# Nanobody swaps against an Acinetobacter N-acetyltransferase

The target is an N-acetyltransferase from Acinetobacter.

Target sequence: MKEKSMEVQHYENDQRGAFIIPENGERLGELTYVWQGEDKFAIDHTWVSPAARGRGVARELLDAAVAYAREKQVKIIPVCSYVATMFQREKSFADVAV

Starting nanobody, numbered sequentially along the chain: EVQLAESGGGLVEPGGSLRLSCAASGRTSSIYAMGWGRQAPGKQRELVATISRYDLIYYVDSVKGRFTISRDNAKNTVYLQMNSLKPEDTAVYYCNAAYYNDSGDVVQSWGQGTQVTVSS

Folding the sequences together gives this model.
């Protein structure tokens, strides 16, 4: 049975946070956000290493951020174009979309 | 391109301290984050600590509370203060910079490395 997994790491301070997927000491990709009050955060940057393109890295990062928003019962402002596009494309994100 | 020069490695007894420095040159205005990875013999390189231009800091769990990353923007230099060193911290420590290239992609550079050996 094939098993796919990418380890997502999450860290934040009082103002900002990031989700990363590390591999061999490099970041395959990163999604960053900034808190806007206590009830929402703006995802302002999502990037994937050119060497990691086509591996689903951006989607893994978005899914992690959405899970976090659901856990915290907060909303996401989709400032970055990738997240804005995904929120428009998939209705399943409607519960967290601003 | 970003070039990185590490210094500060050495031999230290368990429980000791070292401070690593890394100076960046080249396209330093495009640097998004700087940090450190390490590679022990026979192991894969692992990300140890990073600090972004907005002071968002990451540490791998094995060094939390013992290592502190900081930076000096005027010198384009990042530091790693390593306290309470253990034999398992023995590795070549590589400086890392993540920066925007001309295409707007984030890419990463690594330094040549500095040896840290923790041994009695």
């Amino acid at each position: 049975m094939k098993e796919k997994s990418m380890e997502v790491q999450h860290y934040e301070n009082d103002q900002r946070g990031a989700f990363i997927i590390p591999e061999n000491g490099e970041r395959l990709g990163e999604l960053t956000y900034v808190w806007q009050g206590e009830d929402k955060f703006a995802i302002d940057h999502t990037w994937v290493s050119p060497a990691a393109r086509g591996r689903g890295v951006a989607r893994e990062l978005l899914d992690a951020a959405v899970a976090y928003a659901r856990e915290k019962q907060v909303k996401i402002i989709p400032v970055c174009s990738y997240v804005a596009t995904m929120f428009q494309r998939e209705k399943s994100f409607a519960d967290v979309a601003v | 391109e970003v070039q990185l020069a590490e210094s500060g490695g050495g031999l230290v007894e368990p429980g000791g301290s070292l401070r690593l420095s890394c100076a960046a040159s080249g396209r330093t205005s495009s640097i998004y984050a700087m940090g450190w990875g390490r590679q022990a013999p026979g192991k894969q390189r692992e990300l140890v600590a990073t600090i972004s231009r907005y002071d968002l800091i990451y540490y791998v769990d094995s060094v939390k509370g013992r290592f502190t990353i900081s930076r000096d923007n005027a010198k384009n230099t990042v530091y790693l203060q390593m306290n309470s060193l253990k034999p398992e911290d023995t590795a070549v420590y590589y400086c890392n910079a993540a920066y925007y290239n001309d295409s707007g992609d984030v890419v990463q550079s690594w330094g040549q490395g500095t040896q840290v050996t923790v041994s009695s």

All structures and outcomes here come from computer prediction and scoring of the interface, not from measurement.

## Variant 1

Q: What does L56V/Y58H do in the binder's CDR2 loop?

A: It ranks far worse than the starting design, which remains the current lead. In the lead, binder Leu56 packs against target Tyr11, Glu12, Gly17 and Ala18, while binder Tyr58 lies against target Tyr11 and Ile20. The smaller replacements may cover this surface poorly, but the variant has no reliable pose to confirm that.

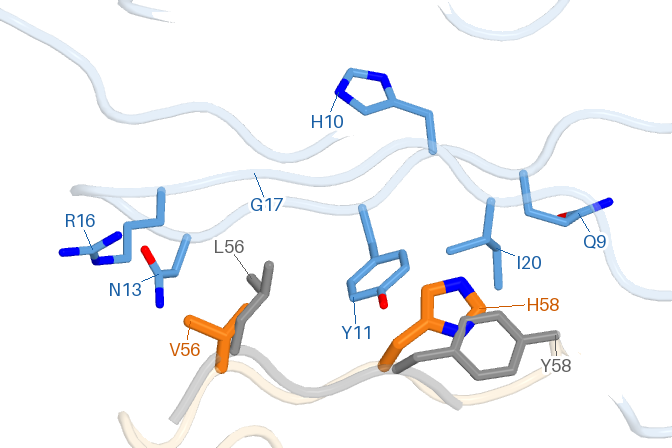
L56V/Y58H overlaid on the lead's pose near target Tyr11, Gly17 and Ile20, with old side chains gray, new ones orange and target residues blue. These views use one predicted model apiece and draw its polar contacts as dashes; the text goes by what most predictions agree on, which may be fewer bonds.

## Variant 2

Q: How does Y58D fare in CDR2?

A: The variant is predicted to bind far worse. Aspartate puts a short, charged side chain where a ring covered target Tyr11 and Ile20, and the model cannot place the binder confidently. This single swap suggests that the patch needs broad, largely nonpolar cover.

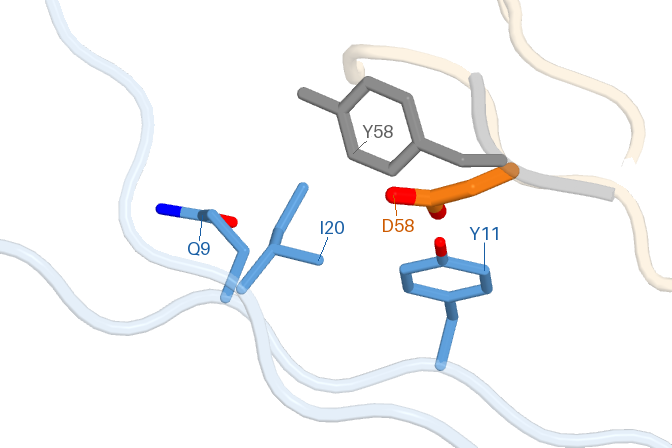
Y58D overlaid on the lead's pose, with target Gln9, Tyr11 and Ile20.

## Variant 3

Q: What happens with I57W, also in CDR2?

A: The modelled interaction gets much weaker. Binder Ile57 only grazes target Tyr11, and tryptophan adds just a brush with target Asn13. Binder Tyr32 gains contact with target Trp47, but binder Leu56 loses target Ala18. The bulky ring may unsettle its neighbours, though these small shifts hardly explain so large a drop.

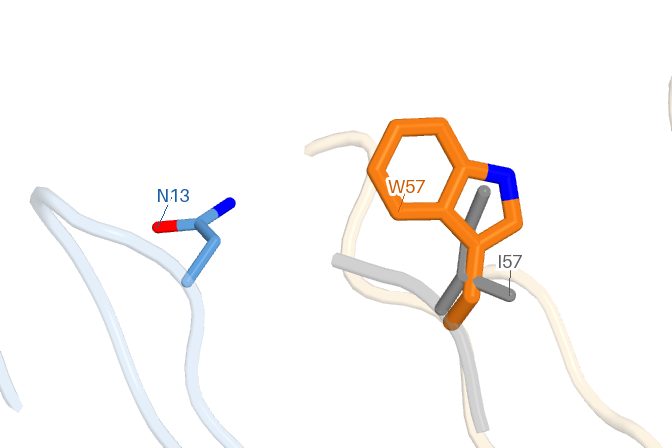
I57W beside target Asn13.

## Variant 4

Q: How does R53I/Q108E, in CDR2 and CDR3, compare?

A: It is far inferior by the score, and its pose is uncertain. Binder Arg53 has no consistent target contact in the lead. Binder Gln108 packs on target Glu26 and hydrogen-bonds to the backbone of target Arg27. Glutamate there could repel Glu26, but this pair cannot separate the two swaps.

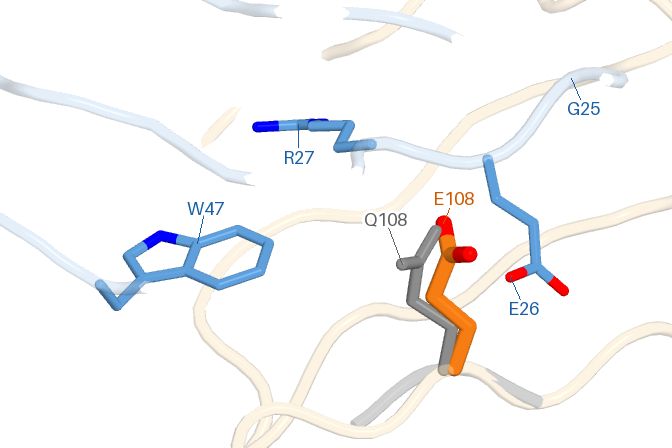
Q108E overlaid on the lead's pose, with target Glu26, Arg27 and Trp47.

## Variant 5

Q: What comes of L56K/Y58W in CDR2?

A: Predicted binding is far worse, with no dependable pose. Lysine brings charge to the leucine's site against target Tyr11 and Ala18, and tryptophan enlarges the ring beside target Ile20. Either could spoil the fit.

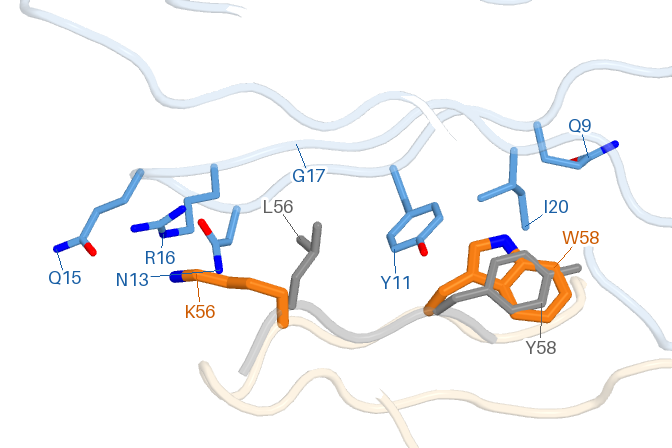
L56K/Y58W overlaid on the lead's pose, with target Tyr11, Arg16 and Ile20.

## Variant 6

Q: And L56G/Y58K at the same positions?

A: This variant ranks far worse and cannot be placed with confidence. Glycine removes the leucine side chain, while lysine replaces a flat ring with a flexible, charged chain. Together they probably leave target Tyr11 poorly covered.

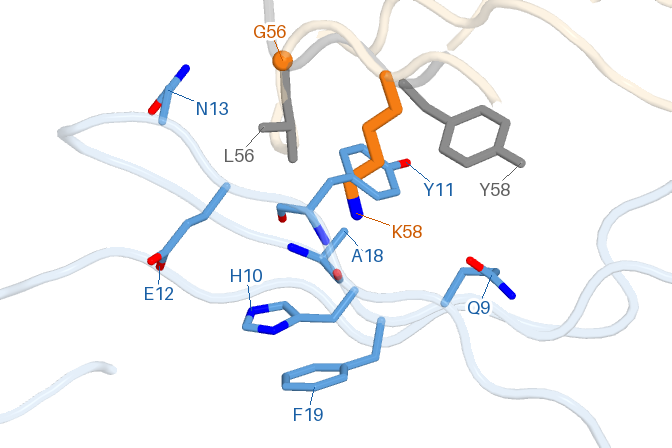
L56G/Y58K overlaid on the lead's pose, with target Tyr11, Glu12 and Ala18.

## Variant 7

Q: What is the effect of Y32F/Y54V, in CDR1 and CDR2?

A: The modelled interaction becomes far weaker, and the pose is unreliable. In the lead, binder Tyr32 packs against and hydrogen-bonds to target Glu30, while binder Tyr54 rests on target Arg16. Phenylalanine lacks the hydroxyl for that bond, and valine offers arginine no aromatic face. Either loss may matter.

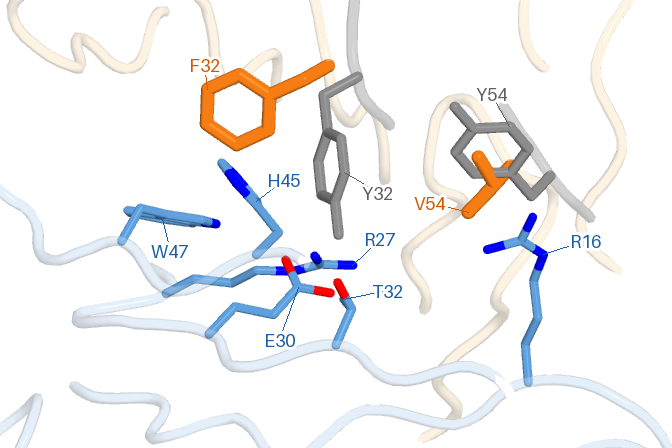
Y32F/Y54V with target Arg16, Glu30 and Trp47.

## Variant 8

Q: Where does Y100F/Q108E, both in CDR3, rank?

A: It ranks far worse, without a trustworthy pose. In the lead, binder Tyr100 packs on target His45 and hydrogen-bonds to it. Phenylalanine drops the hydroxyl, but the variant also repeats the acidic swap beside target Glu26, so the hydroxyl's importance is unclear.

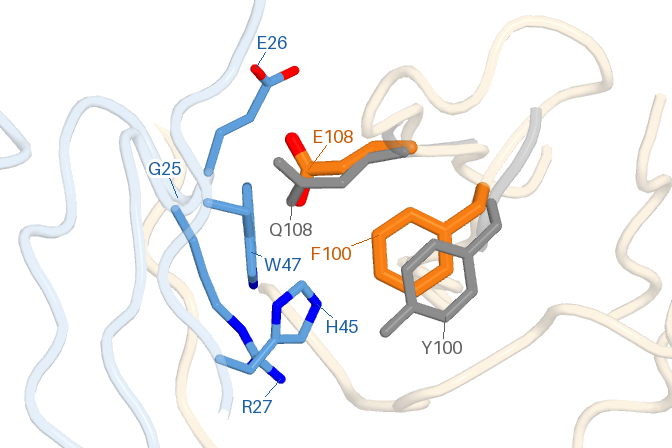
Y100F/Q108E overlaid on the lead's pose, with target Glu26, Arg27 and His45.

## Variant 9

Q: What does L56G/Y58G do to the design?

A: It is predicted to bind far worse, and no convincing pose emerges. The CDR2 side chains that covered target Tyr11, Ala18 and Ile20 are gone. Glycines also make a loop more flexible, which may add to the cost.

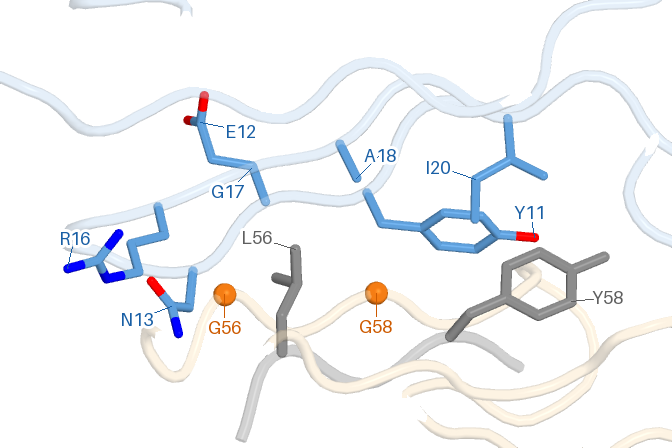
L56G/Y58G with target Tyr11, Ala18 and Ile20.

## Variant 10

Q: How does N96E/Y99F fare in CDR3?

A: It ranks better and becomes the current lead. Binder Asn96 had no lasting target contact, whereas Glu96 forms a salt bridge with target Arg27. Binder position 99 makes no regular contact with either ring, and framework Arg45 gains packing on target Gly25. The new charge pair is the likeliest explanation, although neither swap is tested alone.

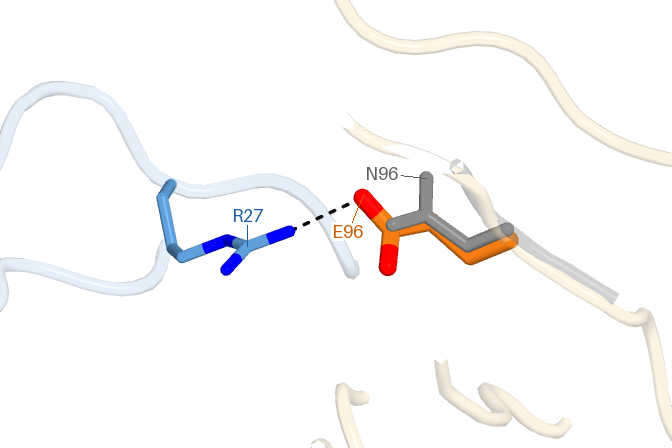
N96E with target Arg27.

## Variant 11

Q: What does Q108E do by itself?

A: The variant is far inferior to the current lead by the score. Binder Gln108 packs on target Glu26 and Arg27 and hydrogen-bonds to the Arg27 backbone. Glutamate keeps only the Glu26 packing, now with like charges close together, and binder Leu56 loses target Arg16. Repulsion and the missing amide hydrogen donor probably explain the drop, and may have contributed in variants 4 and 8.

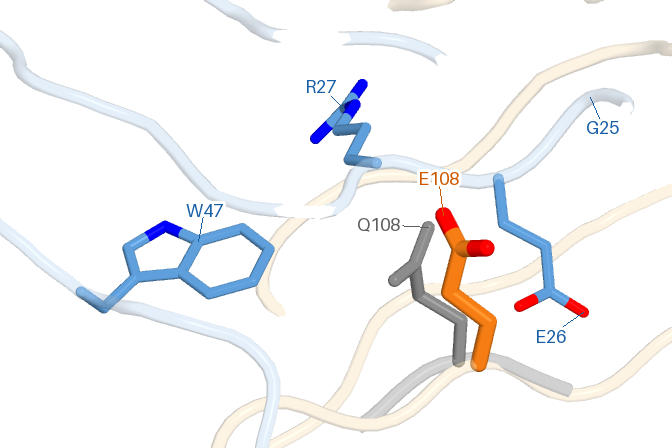
Q108E with target Glu26, Arg27 and Trp47.

## Variant 12

Q: What follows from Y32T/Y54S, in CDR1 and CDR2?

A: The modelled interaction gets much weaker, and the binder's placement is uncertain. Both new residues keep a hydroxyl, but on a much shorter side chain. They probably cannot reach or cover target Glu30 and Arg16 as the tyrosines do.

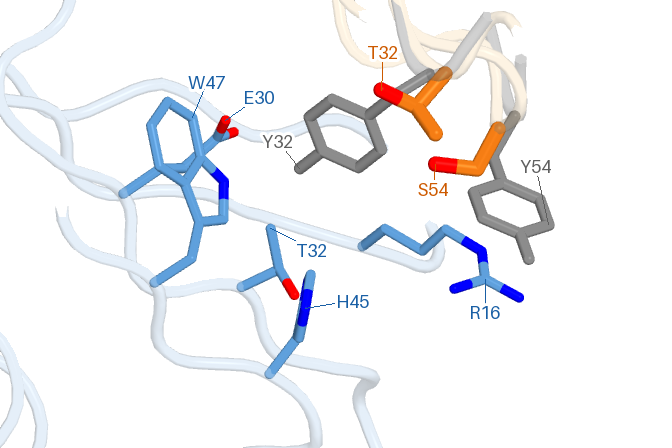
Y32T/Y54S overlaid on the lead's pose, with target Arg16, Glu30 and Trp47.

## Variant 13

Q: How does Y100R/V106I, in CDR3, compare?

A: It is predicted to bind better and takes over as the current lead. Binder Tyr100 packed on target His45, which Arg100 only skims. Binder Ile106 packs on target Trp47 as valine did, and its extra carbon may fit the ring more closely. The contacts do not clearly explain the gain or show which swap supplies it.

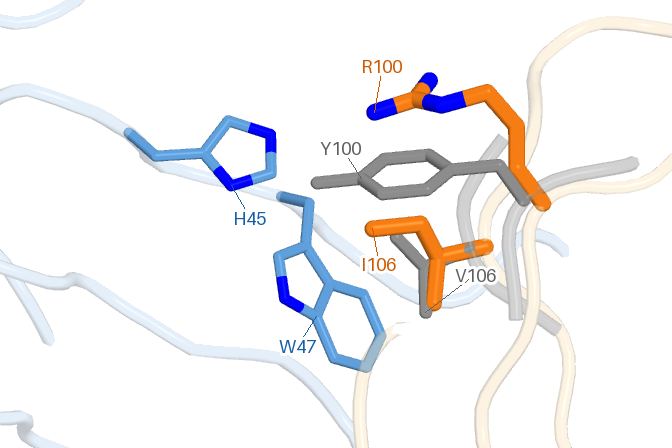
Y100R/V106I with target His45 and Trp47.

## Variant 14

Q: What happens with E96Y/R100L in CDR3?

A: It ranks far worse, and the model finds no secure pose. Neutral tyrosine cannot keep the salt bridge to target Arg27, and leucine removes a polar group near target His45. The starting design holds a pose without that bridge, so tyrosine's bulk or the leucine may also contribute.

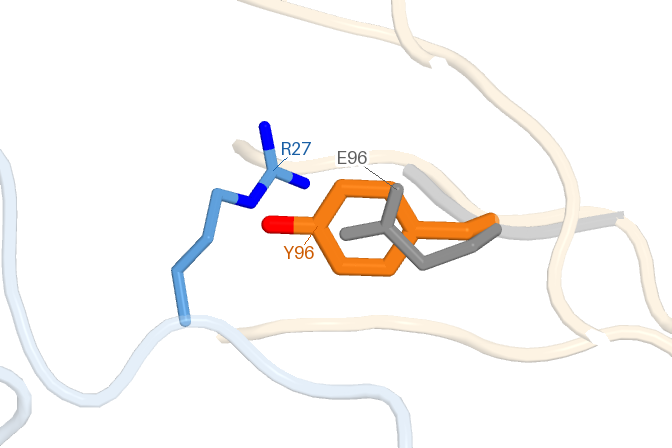
E96Y overlaid on the lead's pose, with target Arg27.

## Variant 15

Q: What is the result of D55S/Y58F in CDR2?

A: Predicted binding is worse. Binder position 55 just brushes target Asn13 either way. Binder Tyr58 packs on target Gln9, Tyr11 and Ile20, but Phe58 keeps only Tyr11, and binder Gln108 loses a hydrogen bond to target Arg27. Tyrosine's hydroxyl may help seat the ring, though D55S could share the cost.

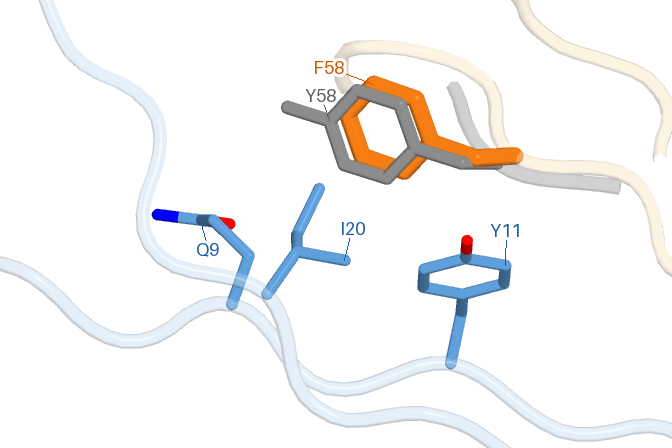
Y58F with target Gln9, Tyr11 and Ile20.

## Variant 16

Q: How does Q108D fare in CDR3?

A: The modelled interaction is far weaker, with no reliable pose. Aspartate is shorter than glutamine and lacks the amide suited to hydrogen bonding with target Arg27. Like glutamate, it would also bring negative charge toward target Glu26, a plausible shared cause.

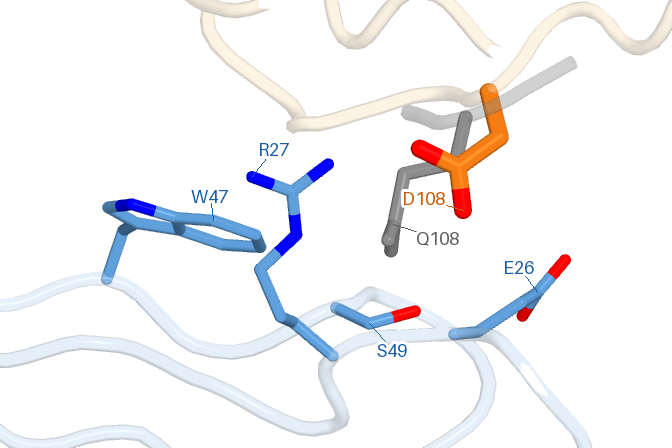
Q108D overlaid on the lead's pose, with target Glu26, Arg27 and Trp47.

## Variant 17

Q: What does S52D do in CDR2?

A: The variant is superior by the score and becomes the current lead. Binder Ser52 had no stable target contact, and Asp52 gains only a nearby like charge, target Glu30, which would normally be unfavorable. The contacts do not explain this improvement.

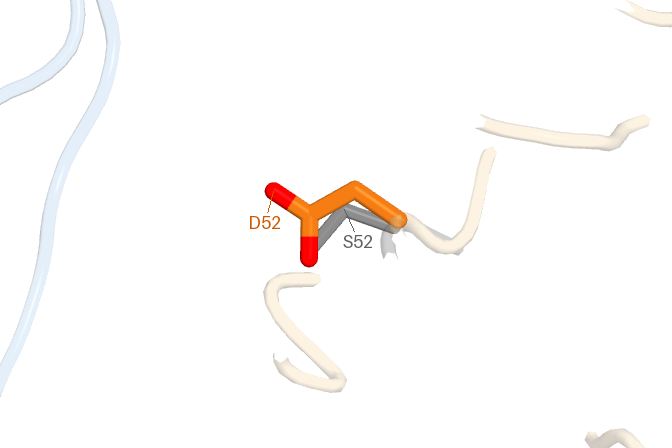
S52D, with no target residue close enough to be drawn.

## Variant 18

Q: Where does A33G/I106L, in CDR1 and CDR3, rank?

A: It ranks worse. Glycine gives up alanine's light touch on target Arg27, while binder Leu106 still packs on target Trp47. Binder Tyr32 loses its hydrogen bond to target Glu30, and framework Leu47 loses target Gly25 and Arg27. New contacts, from binder Gln44 to target Asn24 and from binder Gln108 to the target Gly25 backbone, apparently fail to compensate. Either swap may have shifted the binder.

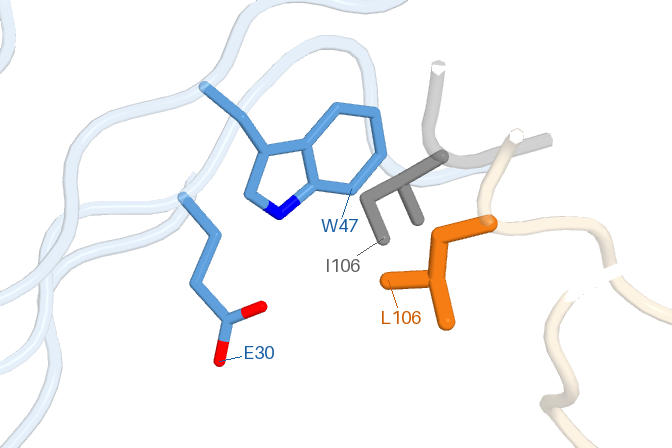
I106L with target Glu30 and Trp47.

## Variant 19

Q: What comes of Y32H/Y58V, in CDR1 and CDR2?

A: It is predicted to bind far worse. Binder His32 keeps the hydrogen bond to target Glu30 but loses the packing, and binder Val58 holds target Tyr11 but not Gln9 or Ile20. Binder Leu56 loses target Tyr11 and Arg16, and binder Leu47 loses target Arg27. Although binder Arg100 gains a hydrogen bond to target His45, the lost packing seems to outweigh it.

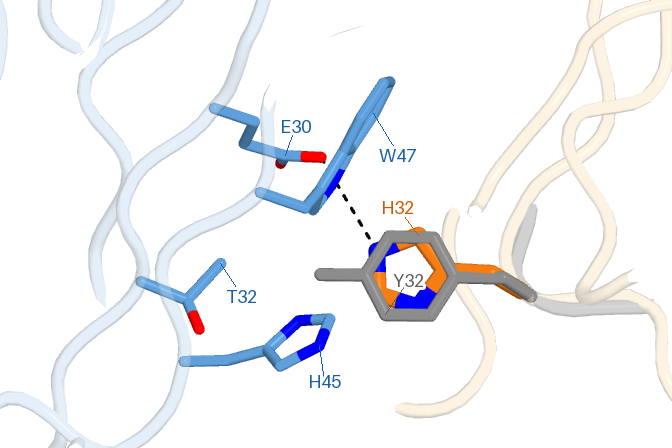
Y32H with target Glu30, Thr32, His45 and Trp47.

## The final design

Variant 17 is the best overall. It carries S52D/N96E/Y99F/Y100R/V106I, ranks far better than the start and has a confidently predicted interface.

Final sequence: EVQLAESGGGLVEPGGSLRLSCAASGRTSSIYAMGWGRQAPGKQRELVATIDRYDLIYYVDSVKGRFTISRDNAKNTVYLQMNSLKPEDTAVYYCEAAFRNDSGDIVQSWGQGTQVTVSS

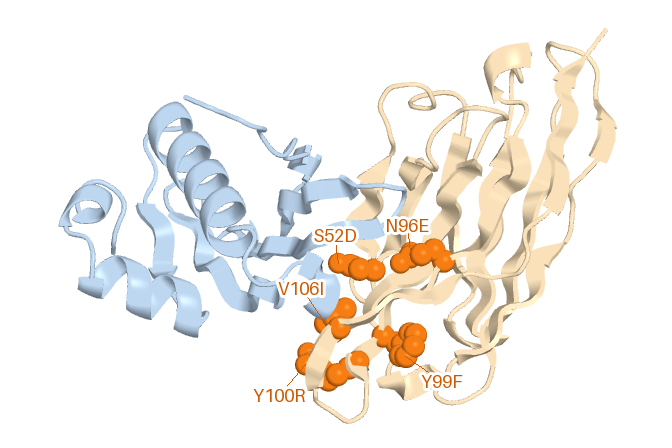
The final complex, with the target pale blue, the binder pale orange and side chains that differ from the start as orange spheres.

## What this target wants from a binder

The predictions favor Leu56 and Tyr58 in the binder's CDR2, covering the target surface around Tyr11, Ala18 and Ile20. Every variant that alters either ranks worse, although only Y58D is tested alone. They also favor keeping binder Tyr32 against target Glu30 and binder Tyr54 against target Arg16, on evidence from paired swaps.

Around target Glu26 and Arg27, the placement of charge appears decisive. The favored binder has glutamate at 96 to pair with Arg27 and neutral glutamine at 108 to hydrogen-bond with it. Binder framework residues Arg45, Leu47 and Trp110 support this region, though none is varied.

Binder Ile106 supplies nonpolar packing on target Trp47, with Arg100 as its accompanying swap. Binder Asp105 and Val107, both untested, pack on target Pro50, and Asp105 forms a salt bridge with target Arg53. Aspartate at binder position 52 is favored for reasons the contacts leave open.

The predictions argue against acids at binder positions 58 and 108, tryptophan at 57, and shrinking the side chains at 32, 54, 56 and 58.